# Reading a minibinder's interface with ribosomal protein uS9

The target is small ribosomal subunit protein uS9.

Target sequence: MTDVTETEVVTESAEPREPVIIDRPIQTVGRRKEAVVRVRLVPGTGQFNLDGRTLENYFPNKVHQQLIKAPLVTVDRVDQFDIYAHLDGGGPSGQAGALRLAIARALILVQPEDRPALKKAGFLTRDPRAIERKKYGLKKARKAPQYSKR

Starting binder: PTLLELRIVLYWVFLEFLAESVPEEKADEVIVDAVEYHPNLRLFLAMILRHELYEPFAEWFRREVERIEDEELREFMRSVYEKFIELMKQQ

Folding the sequences together gives this model.
């Protein structure tokens, strides 16, 4: 059937993938910089519950919202799960990255054949800048804008 | 990289660039177009030029590729970067 092919078939038409049935929540953890995020994926319709808040309320920055949804978009399962997360530490950018990593990890547990796509998109890597260290320091990733504000 | 891989990966890499290096007010303006145009690689590349983000994005992307520790991913991302540059020369 379908050819998951490679290339030329860019897409899959607009139809969503068939839902994968999971019979218990999938739980994973992601870290970026000082942030730690624990995610619980359950069957659902694409809603986010981030410490009781919606995605847009917790992350008003639209770029963060898109980056957080990226793993779900990449494997075409945006509307198949509700995502519950507890987020601790770091700032918004670190938390968004940690949440993305945790979601990507959860999606692999749902469907292992999605791992190559998630890896090539870069969603499974730890951010090297979290270690701008001294070896293992533990502190302060750089968040201060350098020229991001120009 | 395949065309599908290029389109998808370049979009997510560009969003990282917006998050890290573009002032929030500008990024909020650009993300509206990025979400709309990314399914069409040519329109997406034209959008980058229209917002005047090509040179800063290209420079940032080149540096980020060299920071990737996983060799296989770094080589793949370098190929995405090189194809991006090649396509932008044709714009």
């Amino acid at each position: 059937m379908t050819d998951v092919t490679e290339t030329e078939v860019v897409t899959e038409s607009a139809e969503p993938r068939e839902p994968v049935i999971i019979d218990r929540p999938i739980q994973t953890v992601g870290r970026r910089k000082e942030a730690v995020v624990r995610v619980r994926l359950v069957p659902g319709t694409g809603q986010f519950n981030l410490d009781g808040r919606t995605l847009e309320n917790y992350f008003p920055n639209k770029v963060h919202q898109q980056l957080i949804k990226a793993p779900l978009v990449t494997v075409d399962r945006v509307d198949q799960f509700d995502i519950y997360a507890h987020l601790d530490g770091g700032g918004p950018s670190g938390q968004a990255g940690a949440l993305r990593l945790a979601i990507a990890r959860a999606l692999i547990l749902v469907q292992p054949e999605d791992r190559p796509a998630l890896k090539k998109a870069g969603f499974l890597t730890r951010d090297p800048r979290a270690i701008e260290r001294k070896k293992y320091g533990l502190k302060k990733a750089r968040k201060a804008p350098q020229y991001s504000k120009r | 990289p395949t065309l599908l891989e290029l389109r998808i990966v370049l979009y997510w890499v560009f969003l990282e660039f917006l998050a890290e290096s573009v002032p929030e007010e500008k990024a909020d303006e650009v993300i509206v177009d990025a979400v709309e145009y990314h399914p069409n690689l040519r329109l997406f590349l034209a959008m980058i030029l229209r917002h005047e983000l090509y040179e800063p994005f290209a420079e940032w992307f080149r540096r980020e590729v060299e920071r990737i520790e996983d060799e296989e991913l770094r080589e793949f991302m370098r190929s995405v970067y090189e194809k991006f540059i090649e396509l932008m020369k044709q714009q």

Every structure and outcome here is computed, and none has been measured in a binding experiment.

## Around the target's V63 and Q66

In the starting binder, our first reference, helix 1 rests L15 against target Q66 and L67, and L18 against target V63. What happens with the replacements L15F and L18F?

Prediction: The pair is predicted to destabilize the complex greatly. No reliable binding arrangement emerges. The rings may be too bulky here, though neither can be blamed individually.

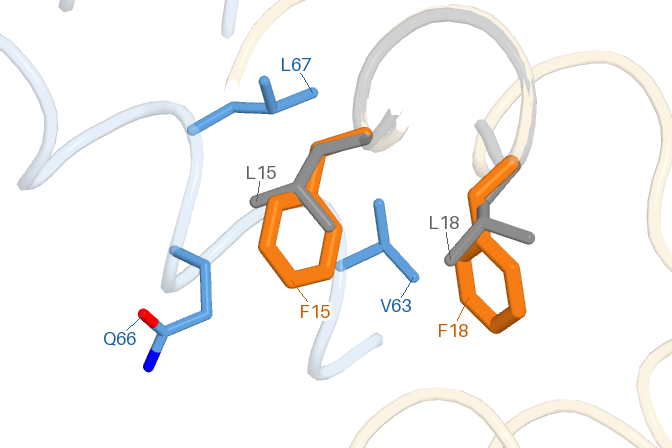
L15F and L18F overlaid on the reference pose, with old side chains gray, new ones orange, and target V63, Q66 and L67 blue. Here and below, any dashes link polar atoms that lie close in one sampled model; the discussion ignores those that don't recur across predictions.

On binder helix 2, I31 touches target K62, V63 and Q66. What does removing one carbon, with I31V, do?

Prediction: This design is predicted to bind worse. The binder shifts and valine reaches only target V63, suggesting that it covers the patch less fully.

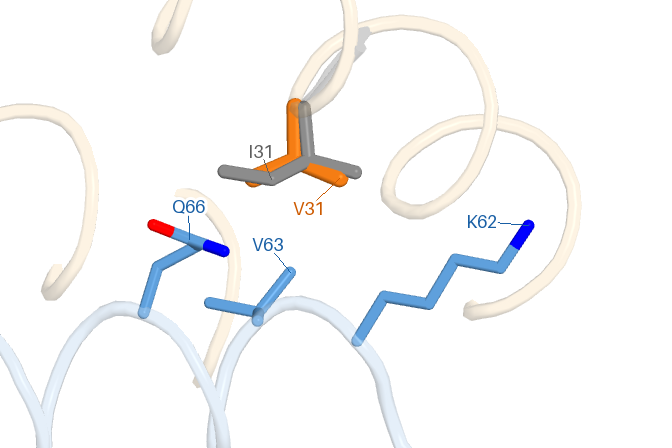
I31V beside target K62, V63 and Q66, with the old binder overlaid on the new pose.

On the same helix, A27 just grazes target V63. How does A27V fare?

Prediction: It is a far poorer predicted binder. The model finds no dependable placement, perhaps because a branched side chain lacks room here.

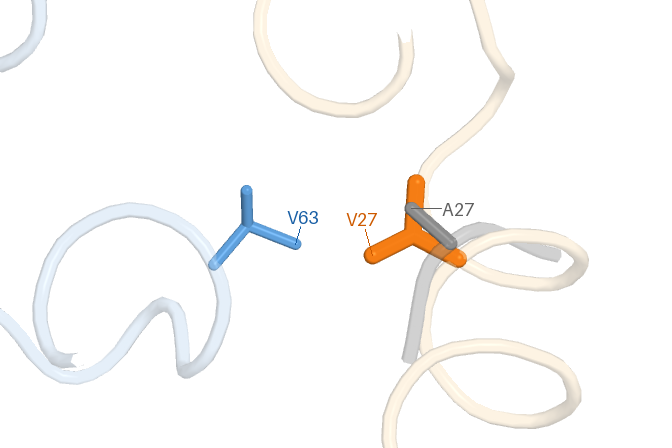
A27V near target V63, overlaid on the reference pose.

## Binder helices 4 and 5 and their surroundings

W60, on binder helix 4, has no consistent target contact. Does W60A matter?

Prediction: The replacement is predicted to destabilize the complex severely. Alanine brushes target Y136 in an altered pose, which explains little. Tryptophan may support the binder's own fold.

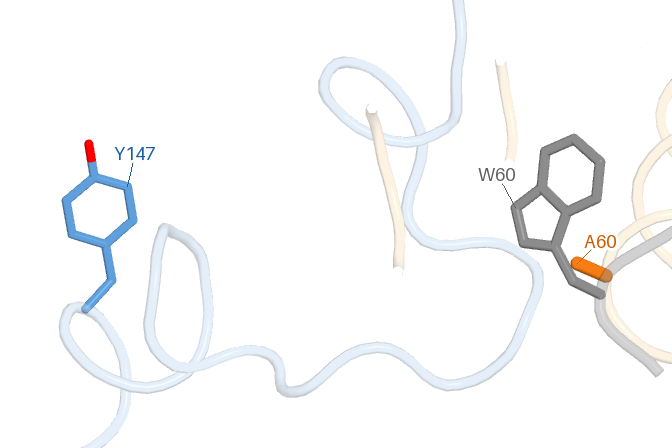
W60A with target Y147.

The start is still the reference. Its I31 meets target K62, V63 and Q66, while M77 on helix 5 skims target K120, A121 and G122. What if I31V comes with M77H?

Prediction: The design is predicted to bind better and becomes the reference, carrying both replacements forward. V31 touches target K62 and V63, and H77 hydrogen-bonds to the backbone of target K120. The binder moves, and its E16 and E20 lose their salt bridges to target R32. Since I31V alone is unfavorable, histidine probably supplies the gain, turning a glancing contact into a directional bond.

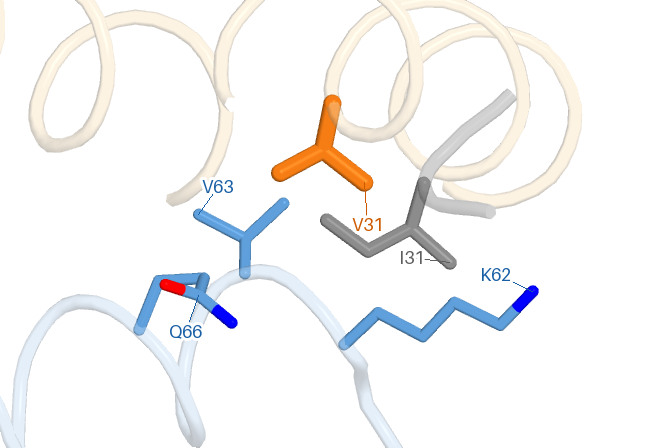
I31V with target K62, V63 and Q66.

Binder L3, early in helix 1, has no regular partner, while L73 on helix 5 lies against target K120. What follows from L3F with L73E?

Prediction: Binding is predicted to be much worse. F3 finds no lasting contact, and E73 hydrogen-bonds to target T125 as the binder shifts. Lysine's long hydrocarbon stem may suit leucine better than glutamate, although the two replacements are not separated.

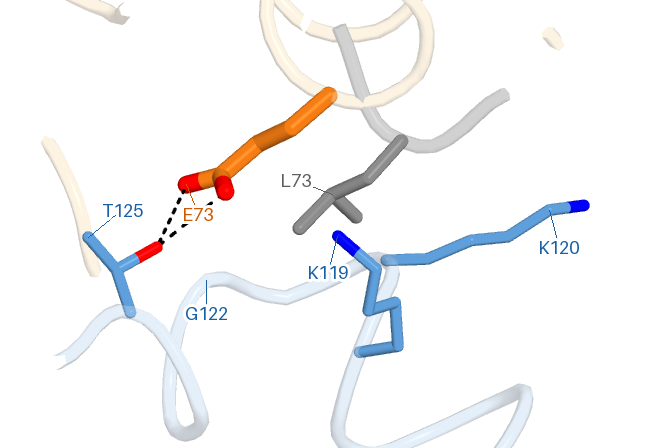
L73E among target K119, K120, G122 and T125.

Neither binder L3 nor Q90, at the end of helix 5, holds on to the target. What about L3H with Q90E?

Prediction: Predicted binding is essentially unchanged, and the reference stays. The pose moves, but neither new side chain engages the target.

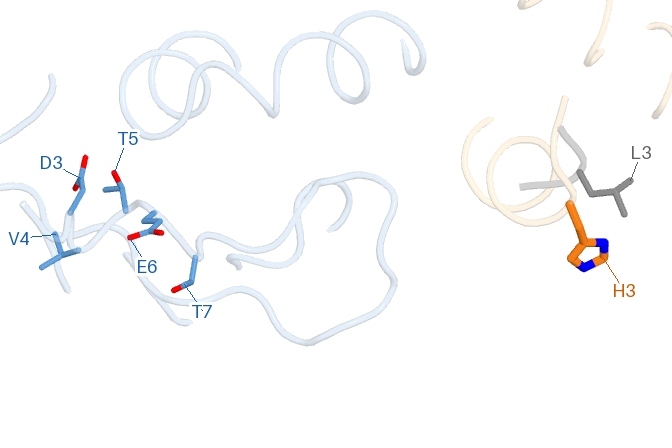
L3H with target residues D3 through T7.

Binder E64 on helix 4 lightly meets target R129, and F76 on helix 5 leans on target K120. Where do E64L and F76L lead?

Prediction: They give a poorer predicted binder. L64 contacts target P128 and L76 still meets target K120. The shifted binder gains contacts elsewhere, but its R67 leaves target R129 and its H77 loses the backbone bond, which may contribute to the decline.

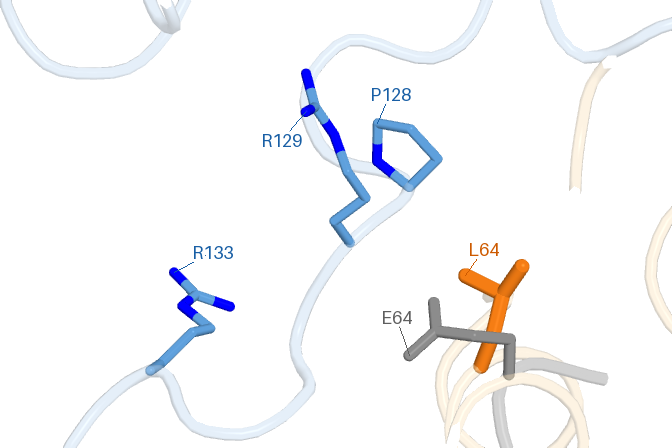
E64L beside target P128, R129 and R133.

## Along binder helix 1

Binder W12 covers target A70, V73 and F123 and hydrogen-bonds to target T74. What would you expect of W12N?

Prediction: W12N is predicted to stabilize the complex, and it joins I31V and M77H in the new reference. Asparagine keeps the bond to target T74 and the contact with F123. Binder I8 now reaches target T74, and binder V31 reaches target Q66. The smaller side chain plausibly lets its neighbors settle against the surface.

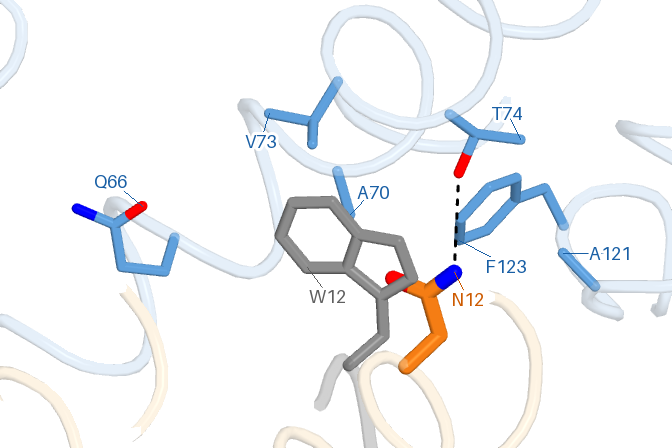
W12N with target A70, V73, T74 and F123.

Binder L3 still lacks a steady partner, and L18 sits on target V63. How do L3M and L18F perform together?

Prediction: This design is predicted to bind far worse. M3 touches target V4 and F18 stays on target V63, but binder V31 loses target Q66. Both designs containing L18F fare badly, hinting at crowding, though neither tests it alone.

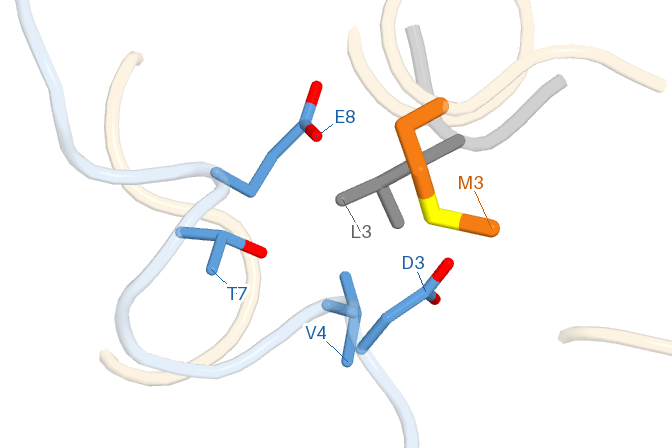
L3M near target D3, V4, T7 and E8.

Binder L15 contacts target Q66 and L67, while R67 on binder helix 4 lies against target R129 despite their shared positive charge. What is the effect of L15S with R67D?

Prediction: A large destabilization of the complex is predicted. S15 retains only target L67, and D67 has no stable partner. Binder I8 loses its packing on target T74, and N12 its hydrogen bond there. Lost packing may outweigh any relief of charge repulsion, with each replacement's share unknown.

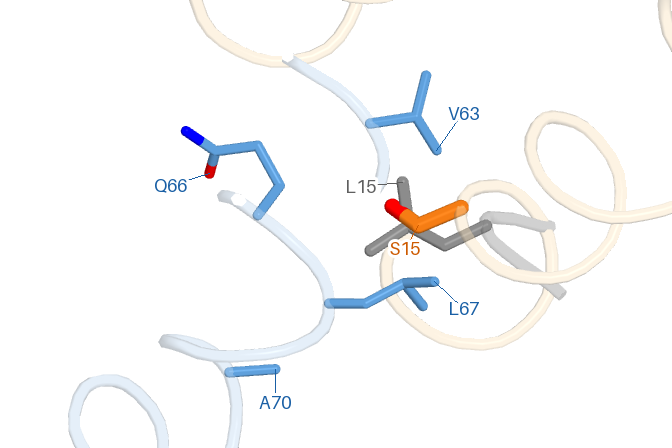
L15S with target V63, Q66, L67 and A70.

## Across the binder's helices and loops

P56, in binder helix 4, makes no sustained target contact. Does P56G change anything?

Prediction: The design is predicted to bind about as well, and is not kept. Glycine allows more backbone freedom and the pose shifts, but this position still has no partner.

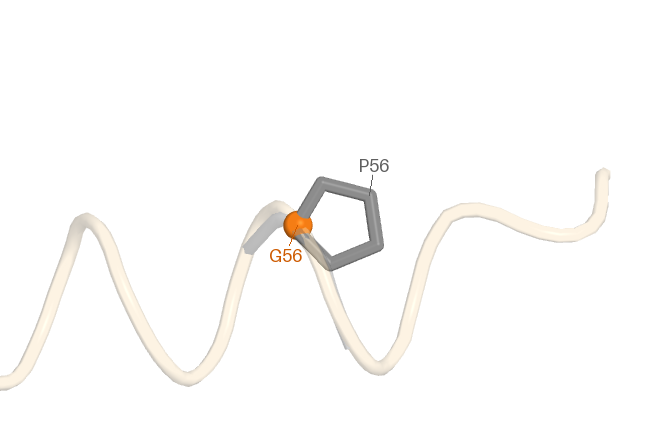
P56G with the old binder overlaid on the new pose and no target residue close enough to draw.

On binder helix 1, E20 rests against target R133. What comes of removing its charge with E20N?

Prediction: The complex's predicted stability stays about level, and the reference stands. N20 makes no steady contact, so the original one appears dispensable.

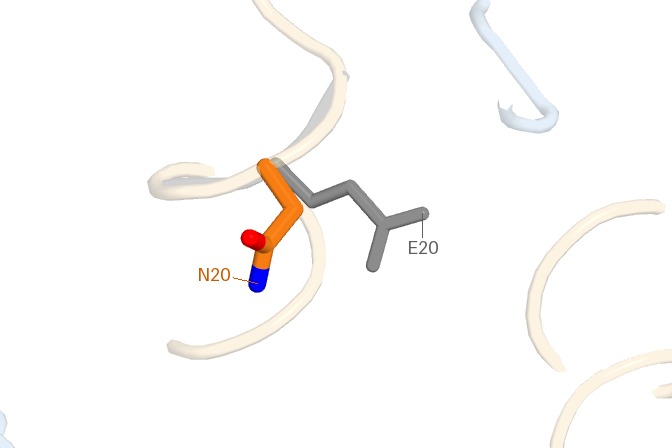
E20N with the old binder superimposed on the new pose and no target residue in range.

Next along that helix, S21 brushes target K134 and L138, while binder L3 remains unengaged. How does L3I with S21N compare?

Prediction: It is a comparable predicted binder, and neither replacement is retained. Neither new residue holds a target contact, suggesting that serine's light touch adds little.

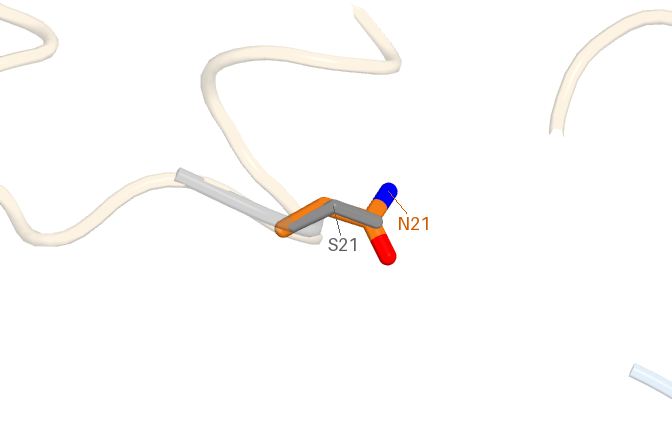
S21N with the old binder placed on the new pose and no target residue near enough to show.

Binder V35 on helix 2 meets target Q66, and binder L73 meets target K120. What do V35T and L73W do?

Prediction: Together they are predicted to destabilize the complex strongly. T35 only grazes target Q66, W73 spans target K119 and K120, and binder N12 loses its bond to target T74. Threonine's polarity, tryptophan's bulk or both could unseat the binder.

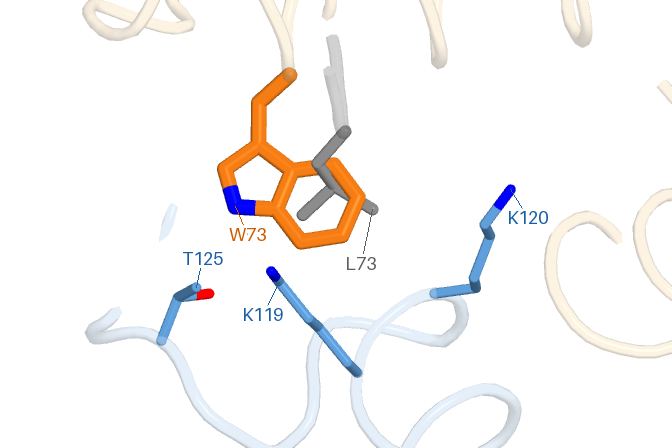
L73W with target K119, K120 and T125.

P39 lies in a binder loop without a regular target partner. What does P39R bring?

Prediction: Predicted binding stays much the same, so the reference is retained. R39 forms a salt bridge with target D76, perhaps offset by the cost of taking both charges partly out of water.

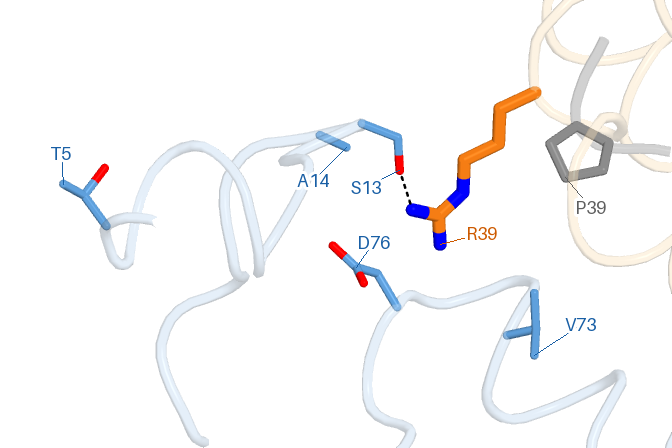
P39R with nearby target residues, including V73 and D76.

## The whole interface

The best design overall carries W12N, I31V and M77H, and is predicted to bind far better than the start, with a confidently modelled interface.

Final binder: PTLLELRIVLYNVFLEFLAESVPEEKADEVVVDAVEYHPNLRLFLAMILRHELYEPFAEWFRREVERIEDEELREFHRSVYEKFIELMKQQ

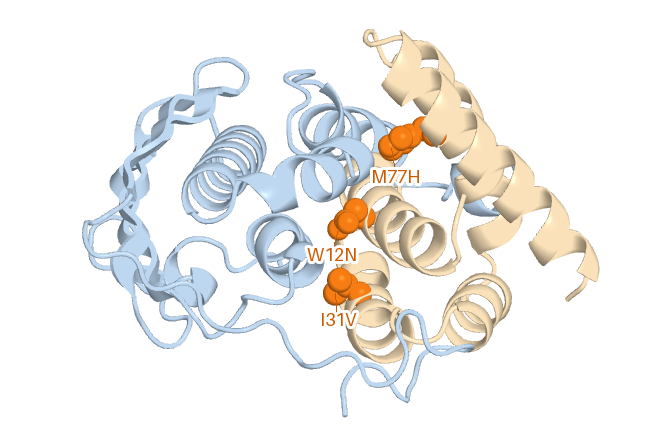
The final complex, with the target pale blue, the binder pale orange, and the side chains of W12N, I31V and M77H as orange spheres.

What does this target want from a binder? Against target K62, V63, Q66 and L67, the predictions favor medium-sized aliphatic side chains, supplied by binder L15, L18, V31 and V35. Valine at 31 is accepted alongside H77 but unfavorable alone. At target T74 and F123, they favor a compact hydrogen-bonding residue, asparagine at binder position 12, with I8 packing nearby.

Target K120 is held in several ways. Binder L73 and F76 provide nonpolar packing, E5 pairs with its charge, and H77 bonds to its backbone. Acidic binder residues E16 and D70 add salt bridges to target R100 and K119, although neither they nor E5 are varied here.

The predictions argue against enlarging binder A27 to valine or cutting W60 down to alanine. Less certainly, because the replacements come in pairs, they disfavor aromatic rings at binder positions 15, 18 and 73, and polar side chains at 15, 35 and 73. They favor keeping these patches seated together over adding an isolated contact.